Recognition of a Moraxella ANR family regulator by an antibody Fv

The target, an ANR family transcriptional regulator from Moraxella, is represented by this sequence: MNNITTLLELEQARQELLHAELPADIKASQAEKLGDYRTAKRLWETVAKSAEKDSLTQKYAQIRHNFCQSAVMHNYKRPELKNLEANHVKA

The starting antibody Fv: VH: EVQLVQSGAEVKKPGESLNISCKASGYSFTDDFIAWVRQLPGKGLEWMGIIYPDTSDTRYSPSFQGQVTISADKSISTAYLQWRSLKASDSAVYYCARRGIELPRYDLWGRGTLVTVSS VL: QSVLTQPPSVSGAPGQRVTISCAGSSSNIGGGTYVYWYQQLPGTAPKLLIYGNNKRPSGVPDRFSGSKSGTSASLAITGLQAEDEADYYCQSRDRSGGAYTVFGTGTKVTVL

Here is the predicted structure of the unmutated complex.
């Protein structure tokens, strides 16, 4: 089963991604898909810093960084993950 | 200055416990991983395990699982390597090293902590 | 193979070129992971020498170069100098253990 069905599975997937050896842009994109916007924000920052100034890569990374920063700031939850996050309302 | 400062050399007896430390300075401790690496006398580098201080997620080499405990205290930017019961075969130099979040490169190393376990 | 195999030693005269092999397997170098190299001068901690197969950090002389092919990697030192006398380790991720790191067995470089 490729679907994540519990908060525990979601957290495990986030941790496995964190340890994976992937280029920063791919890892950042995958972190966004798991709703791990703090990790994604830091990785997009890495992509933007290493990209050629004013390149399309740098511009894209800056846009994704800004989205992730906003997502962290506003506690945004992806619709497909929202029920898992809601089931863990109080830790 | 960006550095990892390790606690000083230790002389212990078999069966004693030990906790050695690795204090980070000059960078944000929670941004990257801290790994521990053993070097037995005259031998190569052995990866022991790693911790991500932000979440305390900890992973061990199979050879060291159950033999040591890796932990971190992010309020003082310090990682730890702990033994419950030392063996003579634990005599070695122990390094801490910073591993990048993206790729497993170790770009910052402590000077090492010499541990001598003798009966 | 959960270890990266290196020759125990290599030697060369000043000015010569030496190479250090690093033989891995499909679970590490052969699985598309990057290779990293470390220099350990006598009595000191390791220092990152090469990252991402062939890139040098700031401050590492261009006489050090790395390459990767198949399940193996190589470090070359050209214009060998006395200060290059050290132990050299390759490193990669081992996919059999997820996030695990594997170091090579180490190579002592002796300058004649």
């Amino acid at each position: 089963m490729n679907n994540i069905t519990t908060l525990l599975e979601l957290e495990q997937a986030r941790q496995e991604l964190l340890h994976a050896e992937l280029p920063a842009d791919i890892k950042a994109s995958q972190a966004e898909k798991l709703g791990d916007y703090r990790t994604a924000k830091r990785l997009w920052e890495t992509v933007a810093k290493s990209a050629e100034k004013d390149s399309l890569t740098q511009k894209y990374a800056q846009i994704r960084h800004n989205f992730c920063q906003s997502a962290v700031m506003h506690n945004y939850k992806r619709p497909e993950l929202k029920n898992l996050e809601a089931n863990h309302v109080k830790a | 200055e960006v550095q990892l400062v390790q606690s000083g050399a230790e002389v212990k007896k078999p069966g004693e416990s030990l906790n050695i430390s690795c204090k980070a300075s000059g960078y944000s401790f929670t941004d990257d991983f801290i790994a521990w690496v053993r070097q037995l006398p005259g031998k190569g580098l052995e990866w022991m395990g790693i911790i991500y201080p932000d979440t305390s997620d900890t992973r061990y080499s199979p050879s060291f699982q159950g033999q040591v405990t890796i932990s971190a205290d992010k309020s003082i930017s310090t990682a730890y390597l702990q033994w419950r019961s030392l063996k003579a075969s634990d005599s070695a130099v122990y390094y801490c090293a910073r591993r990048g979040i993206e790729l497993p490169r170790y770009d910052l190393w402590g000077r090492g902590t010499l541990v001598t376990v003798s009966s | 193979q959960s270890v990266l195999t290196q020759p125990p030693s290599v030697s060369g005269a000043p000015g010569q070129r030496v190479t250090i092999s690093c033989a891995g397997s499909s679970s590490n170098i052969g699985g598309g992971t990057y290779v990293y190299w470390y220099q350990q001068l006598p009595g000191t901690a390791p220092k990152l020498l090469i990252y991402g197969n062939n890139k040098r950090p700031s401050g590492v002389p261009d006489r050090f170069s790395g390459s990767k092919s198949g399940t193996s990697a190589s470090l070359a030192i050209t214009g060998l100098q006395a200060e290059d006398e050290a132990d050299y380790y390759c490193q990669s991720r081992d996919r059999s253990g997820g996030a695990y790191t594997v170091f090579g067995t180490g190579t002592k470089v002796t300058v004649l």

The site runs from target Gln15 to Lys27, including a loop from Ala20 to Pro23, and takes in a helical stretch from Arg38 to Thr46. Binder residues are marked VH or VL and numbered sequentially along each chain, not by an antibody scheme. All structures are computed, and the effect of each mutation is inferred from the predicted interface rather than measured.

At the outset, VH Phe33 rests against target Leu18 and His19, while VH Asp31 and Asp54 form salt bridges with target Arg42 and Arg38, respectively. CDR-H3 and the VL loops gather around target Glu21. This design is the first lead.

1. The VL Y34Q/A99Y mutant shows essentially unchanged predicted binding. VL Gln34 keeps the hydrogen bond that tyrosine made to target Glu21, as a main-chain bond can survive a change of side chain. VL Tyr99 lies against target Glu16, where alanine touched His19. The exchange brings no evident gain, and the starting design stays.

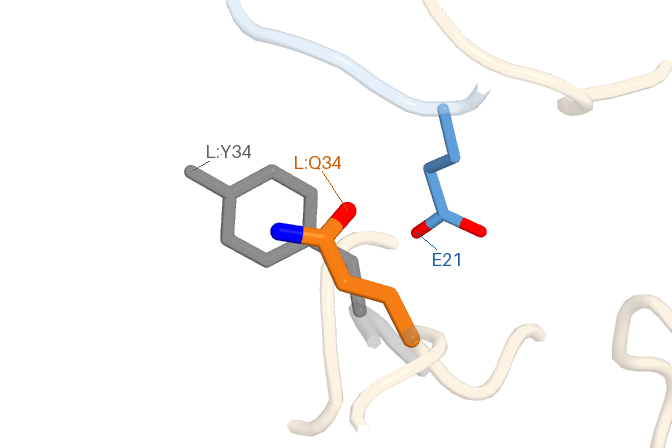
VL Y34Q beside target Glu21, with the old side chain gray, the new one orange and the target blue. Each close-up shows one of several predicted models, with close polar atoms joined by dashes; the discussion ignores those that don't recur across predictions.

2. Following VH T55L/E102F, the binder is expected to hold the target less tightly. VH Thr55 only grazed target Gln15, but VH Glu102 lay against target Pro23 and Ala24 and hydrogen-bonded to the Ala24 backbone. Phenylalanine cannot make that side-chain bond, which may matter, but the mutant has no reliable pose in which to check. Neither mutation is kept.

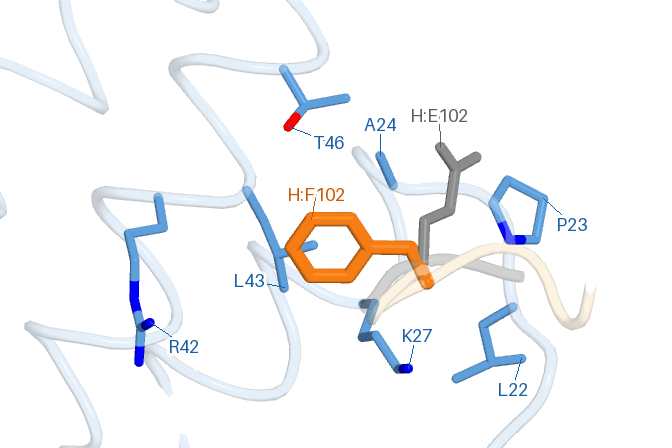
VH E102F laid onto the earlier pose, near target Pro23, Ala24 and Lys27.

3. For VH F33W with VL Y34M, the prediction is poorer binding. The complex can no longer be modelled with confidence. Tryptophan may be too bulky for the space VH Phe33 fills against target Leu18 and His19, although losing the VL Tyr34 ring beside target Glu21 could also contribute. The lead is unchanged.

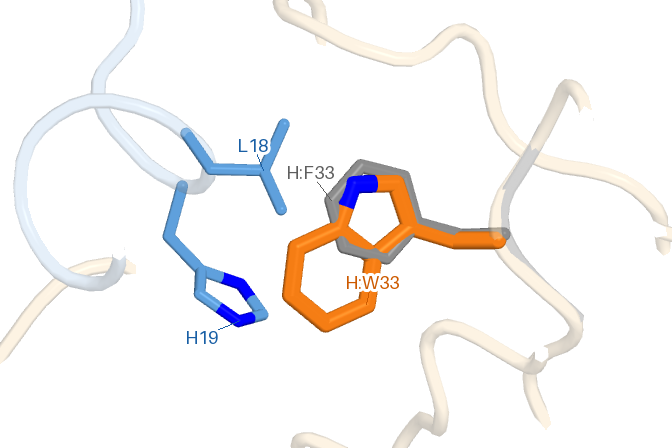
VH F33W laid onto the earlier pose, with target Leu18 and His19.

4. Incorporating VH E102D and VL Y100R is predicted to raise affinity. The shorter VH Asp102 still touches target Ala24 but gives up the hydrogen bond and the Pro23 contact. VH Leu103 now reaches target Leu22 and VH Asp57 settles against His19, while VH Ile101 leaves Leu18. VL position 100 makes no lasting target contact as either residue. CDR-H3 may be better seated, but the two mutations cannot be assessed separately. Both enter the current lead.

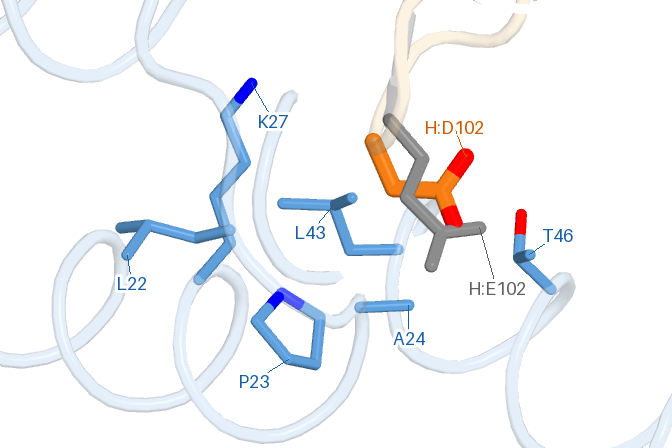
VH E102D among target Leu22, Pro23, Ala24 and Lys27.

5. Judged against the current lead, VH P104T improves predicted binding. Proline simply leaned on target Glu21, whereas threonine, with a hydroxyl and a free backbone NH, hydrogen-bonds to it through both side chain and main chain. VH Arg99 and Asp102 also gain bonds to the target backbone at His19 and Leu22, respectively. These polar contacts apparently outweigh the packing that VH Leu103 loses on target Glu21 and Leu22, and VH Thr104 is carried forward.

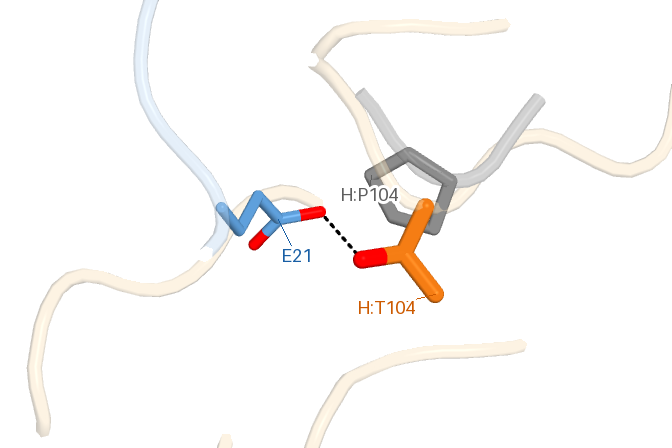
VH P104T beside target Glu21.

6. The VH F33D/D57E mutant shows far poorer predicted binding. It docks differently, with VH Asp33 forming a salt bridge to target Arg42 instead of covering Leu18 and His19. VH Glu57 merely brushes target Arg38 and Lys90, having lost the aspartate's hold on Gln15 and His19. The new ion pair seems a poor substitute for the original fit, and the mutant is set aside.

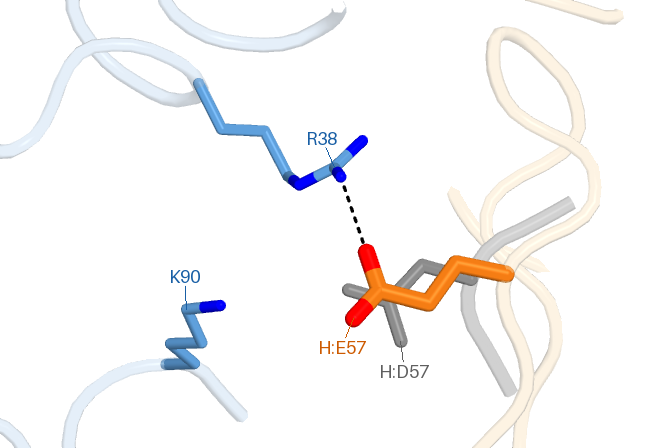
VH D57E near target Arg38 and Lys90, with the old binder laid onto the new pose.

7. With VH F33H/T104N, the binder is expected to bind much less tightly. No dependable pose emerges. Histidine offers target Leu18 and His19 a smaller, more polar ring than phenylalanine, and asparagine may not reproduce the bonds from VH Thr104 to target Glu21. Either could be responsible, and neither is retained.

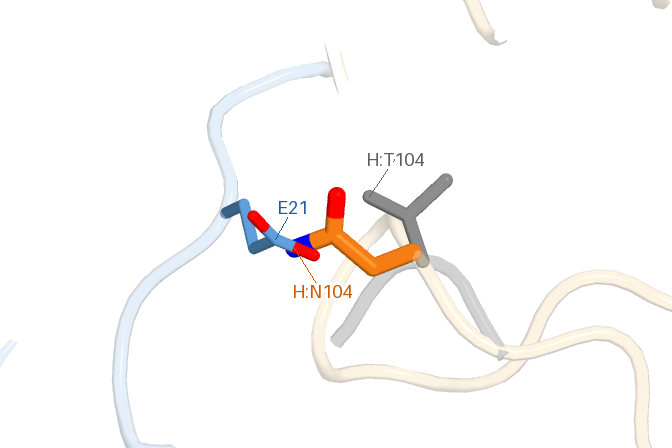
VH T104N laid onto the earlier pose, beside target Glu21.

8. The computed outcome of VH F33L/I50V is far poorer binding. Here too the placement of the Fv is uncertain. Both mutations preserve hydrophobicity while reducing size. Since VH Ile50 only skimmed target His19, the likelier cause is the loss of the flat VH Phe33 ring against target Leu18 and His19. The current lead stands.

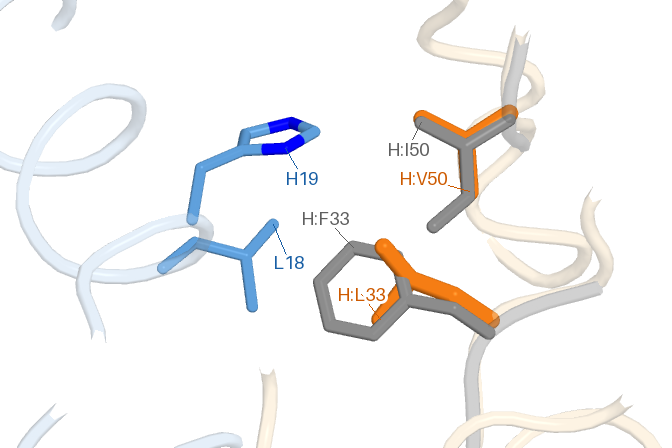
VH F33L/I50V laid onto the earlier pose, with target Leu18 and His19.

9. Introducing VH D102E and VL R93Y lowers predicted affinity. VH Glu102 keeps the contact with target Ala24, but the main-chain bond to Leu22 disappears. VL Arg93 bonded to the backbone of target His19 and lay along Glu21, whereas tyrosine only packs, against Ala20 and Glu21. VH Arg59 also loses its bond to target His19. Weaker polar anchoring may explain the result, despite renewed contact between VH Leu103 and target Glu21. Both mutations are dropped.

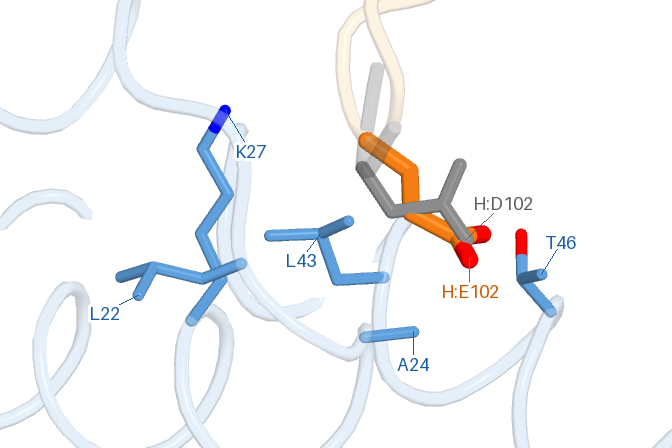
VH D102E near target Leu22, Ala24 and Lys27.

10. Relative to the current lead, VH T104P with VL R93M confers improved binding in the model. The restored proline trades threonine's hydrogen bonds for packing on target Glu21. VL Met93 also rests on Glu21, without arginine's bond to the His19 backbone. VH Leu103 regains target Glu21 and Leu22, and VL Ala99 gains a main-chain bond to target Glu16.

This mutant outranks mutant 5 and hence mutant 4, from which it differs only by VL R93M. Methionine is therefore favored when VH Pro104 is present, perhaps because its flexible, nonpolar chain fits well around target Glu21. The mutant becomes the current lead.

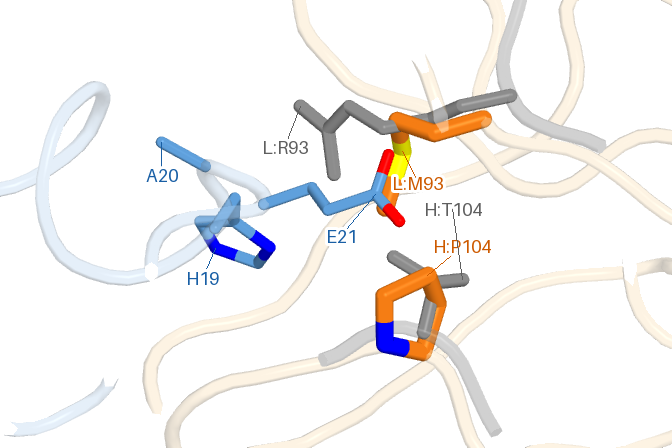
VL R93M and VH T104P around target His19, Ala20 and Glu21.

11. The mutant combining VH D57E and VL Y36L shows poorer predicted binding. VH Asp57 hydrogen-bonded to target Gln15 and His19. The longer glutamate still touches Leu18, but loses those bonds and brings its charge near target Glu11. VL Leu36 has no hydroxyl to replace tyrosine's bond to target Glu21 and falls out of steady contact. Both losses are plausible causes, and the lead is retained.

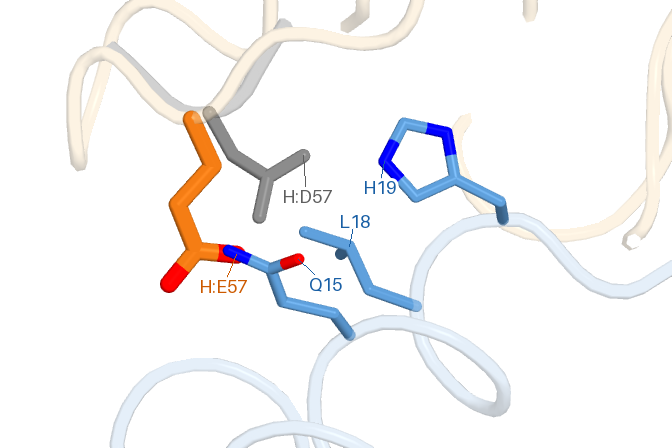
VH D57E with target Gln15, Leu18 and His19.

12. Following VH I50A and VL Y36D, binding is expected to be far weaker. VH Ala50 loses isoleucine's marginal contact with target His19. VL Asp36 puts a negative charge beside target Glu21, where tyrosine supplied a hydrogen bond, so repulsion is a likely contributor. VH Arg99 also releases the backbone of target Ala20. New contacts from VH Ile101 to target Leu18 and from VH Asp102 to target Thr46 do not compensate, and the pair is discarded.

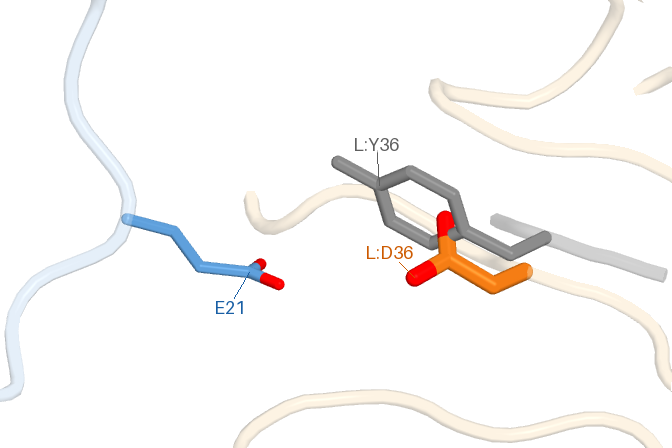
VL Y36D beside target Glu21.

13. For VH I50Q with VL A99Y, the prediction is much poorer binding. VH Gln50 gains packing and a hydrogen bond at target His19, and VL Tyr99 spreads over His19 and Ala20. However, the bonds from VL Ala99 to target Glu16 and from VH Arg99 to the Ala20 backbone vanish. VL Tyr99 was tolerated in mutant 1, so any crowding around target His19 probably depends on VH Gln50 or the altered background. Neither mutation is adopted.

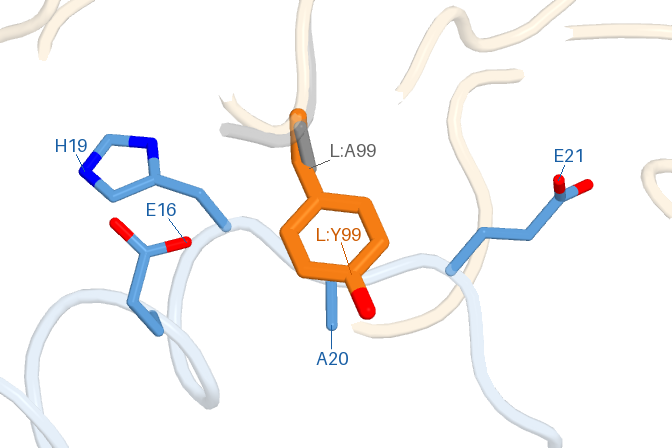
VL A99Y among target Glu16, His19, Ala20 and Glu21.

14. Incorporating VH F33Q/P104V is predicted to reduce affinity sharply. The Fv finds no convincing position on the target. Glutamine removes the aromatic surface facing target Leu18 and His19, while valine removes proline's constraint on CDR-H3 beside target Glu21. The effects cannot be separated, and the current lead remains.

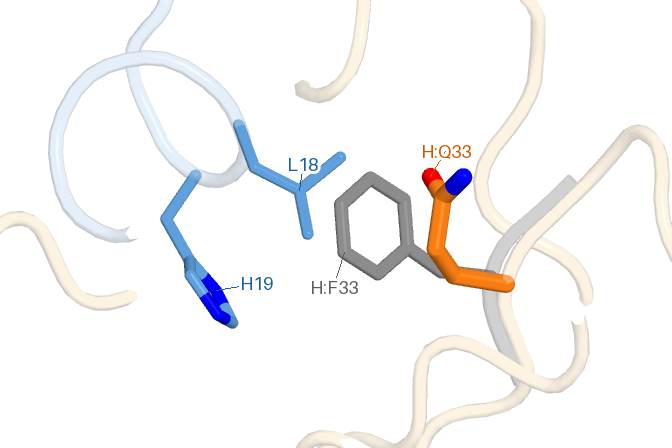
VH F33Q laid onto the earlier pose, with target Leu18 and His19.

15. Judged against the current lead, VH D31Y leaves predicted binding about the same. Aspartate formed a salt bridge and a main-chain bond with target Arg42, but sat near the like charge of Glu45. Tyrosine gives up those bonds, stays against Arg42 and hydrogen-bonds to Glu45. Gains and losses appear to cancel, and VH Asp31 is kept.

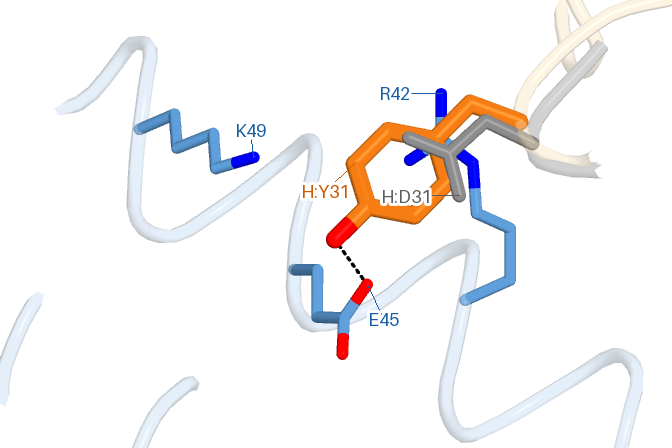
VH D31Y with target Arg42, Glu45 and Lys49.

16. The VH D102Q mutant shows far poorer predicted binding. This mutation alone leaves the pose unresolved. VH Asp102 touched target Ala24 and made a main-chain bond with Leu22. Glutamate, of similar length to glutamine, supported a pose in earlier designs, which suggests that the negative charge matters. The lead has no salt bridge at this position, so its contacts do not fully explain the effect. Aspartate stays.

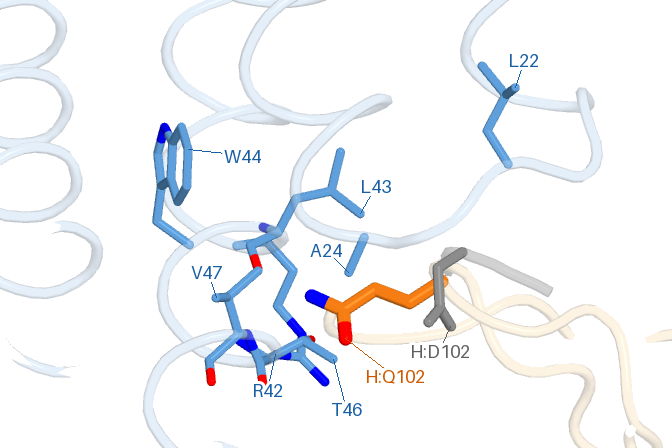
VH D102Q laid onto the earlier pose, near target Leu22, Ala24, Arg42 and Thr46.

The best design is mutant 10, carrying VH E102D and VL R93M/Y100R, with proline restored at VH position 104. Its interface is confidently modelled, and it is predicted to bind far better than the starting Fv.

Its sequence: VH: EVQLVQSGAEVKKPGESLNISCKASGYSFTDDFIAWVRQLPGKGLEWMGIIYPDTSDTRYSPSFQGQVTISADKSISTAYLQWRSLKASDSAVYYCARRGIDLPRYDLWGRGTLVTVSS VL: QSVLTQPPSVSGAPGQRVTISCAGSSSNIGGGTYVYWYQQLPGTAPKLLIYGNNKRPSGVPDRFSGSKSGTSASLAITGLQAEDEADYYCQSMDRSGGARTVFGTGTKVTVL

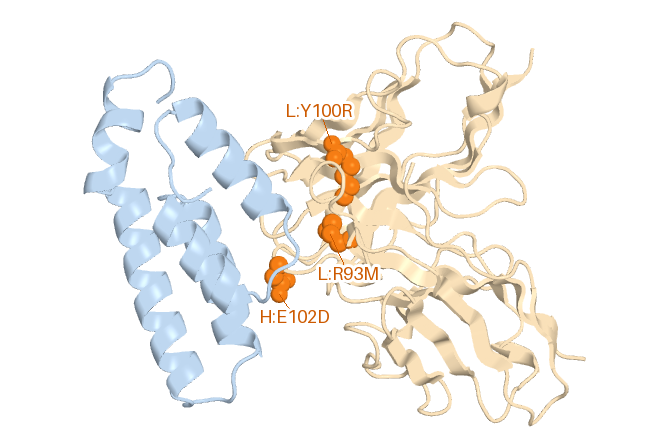
The final complex, with the target pale blue, the binder pale orange and the side chains that differ from the start as orange spheres.

The predictions favor a binder that covers target Leu18 and His19 with VH Phe33. Every mutant replacing it fares worse, although each also carries a second mutation. Beside it, the short VH Asp57 suits target Gln15 and His19. Target Glu21 is best served by a hydrogen bond from VL Tyr36 and nonpolar packing from VH Leu103, VH Pro104 and VL Met93. VH position 102 calls for an acidic residue, preferably aspartate, with its main chain bonded to target Leu22. VH Asp32 and Asp54 pair with target Arg42 and Arg38, while VH position 31 accepts aspartate or tyrosine.

The models argue against an uncharged residue at VH position 102 and, less directly, against negative charge beside target Glu21, a longer acid at VH position 57 and replacement of VH Ile50. A new hydrogen bond or salt bridge is no assurance of better predicted binding when it displaces an existing fit.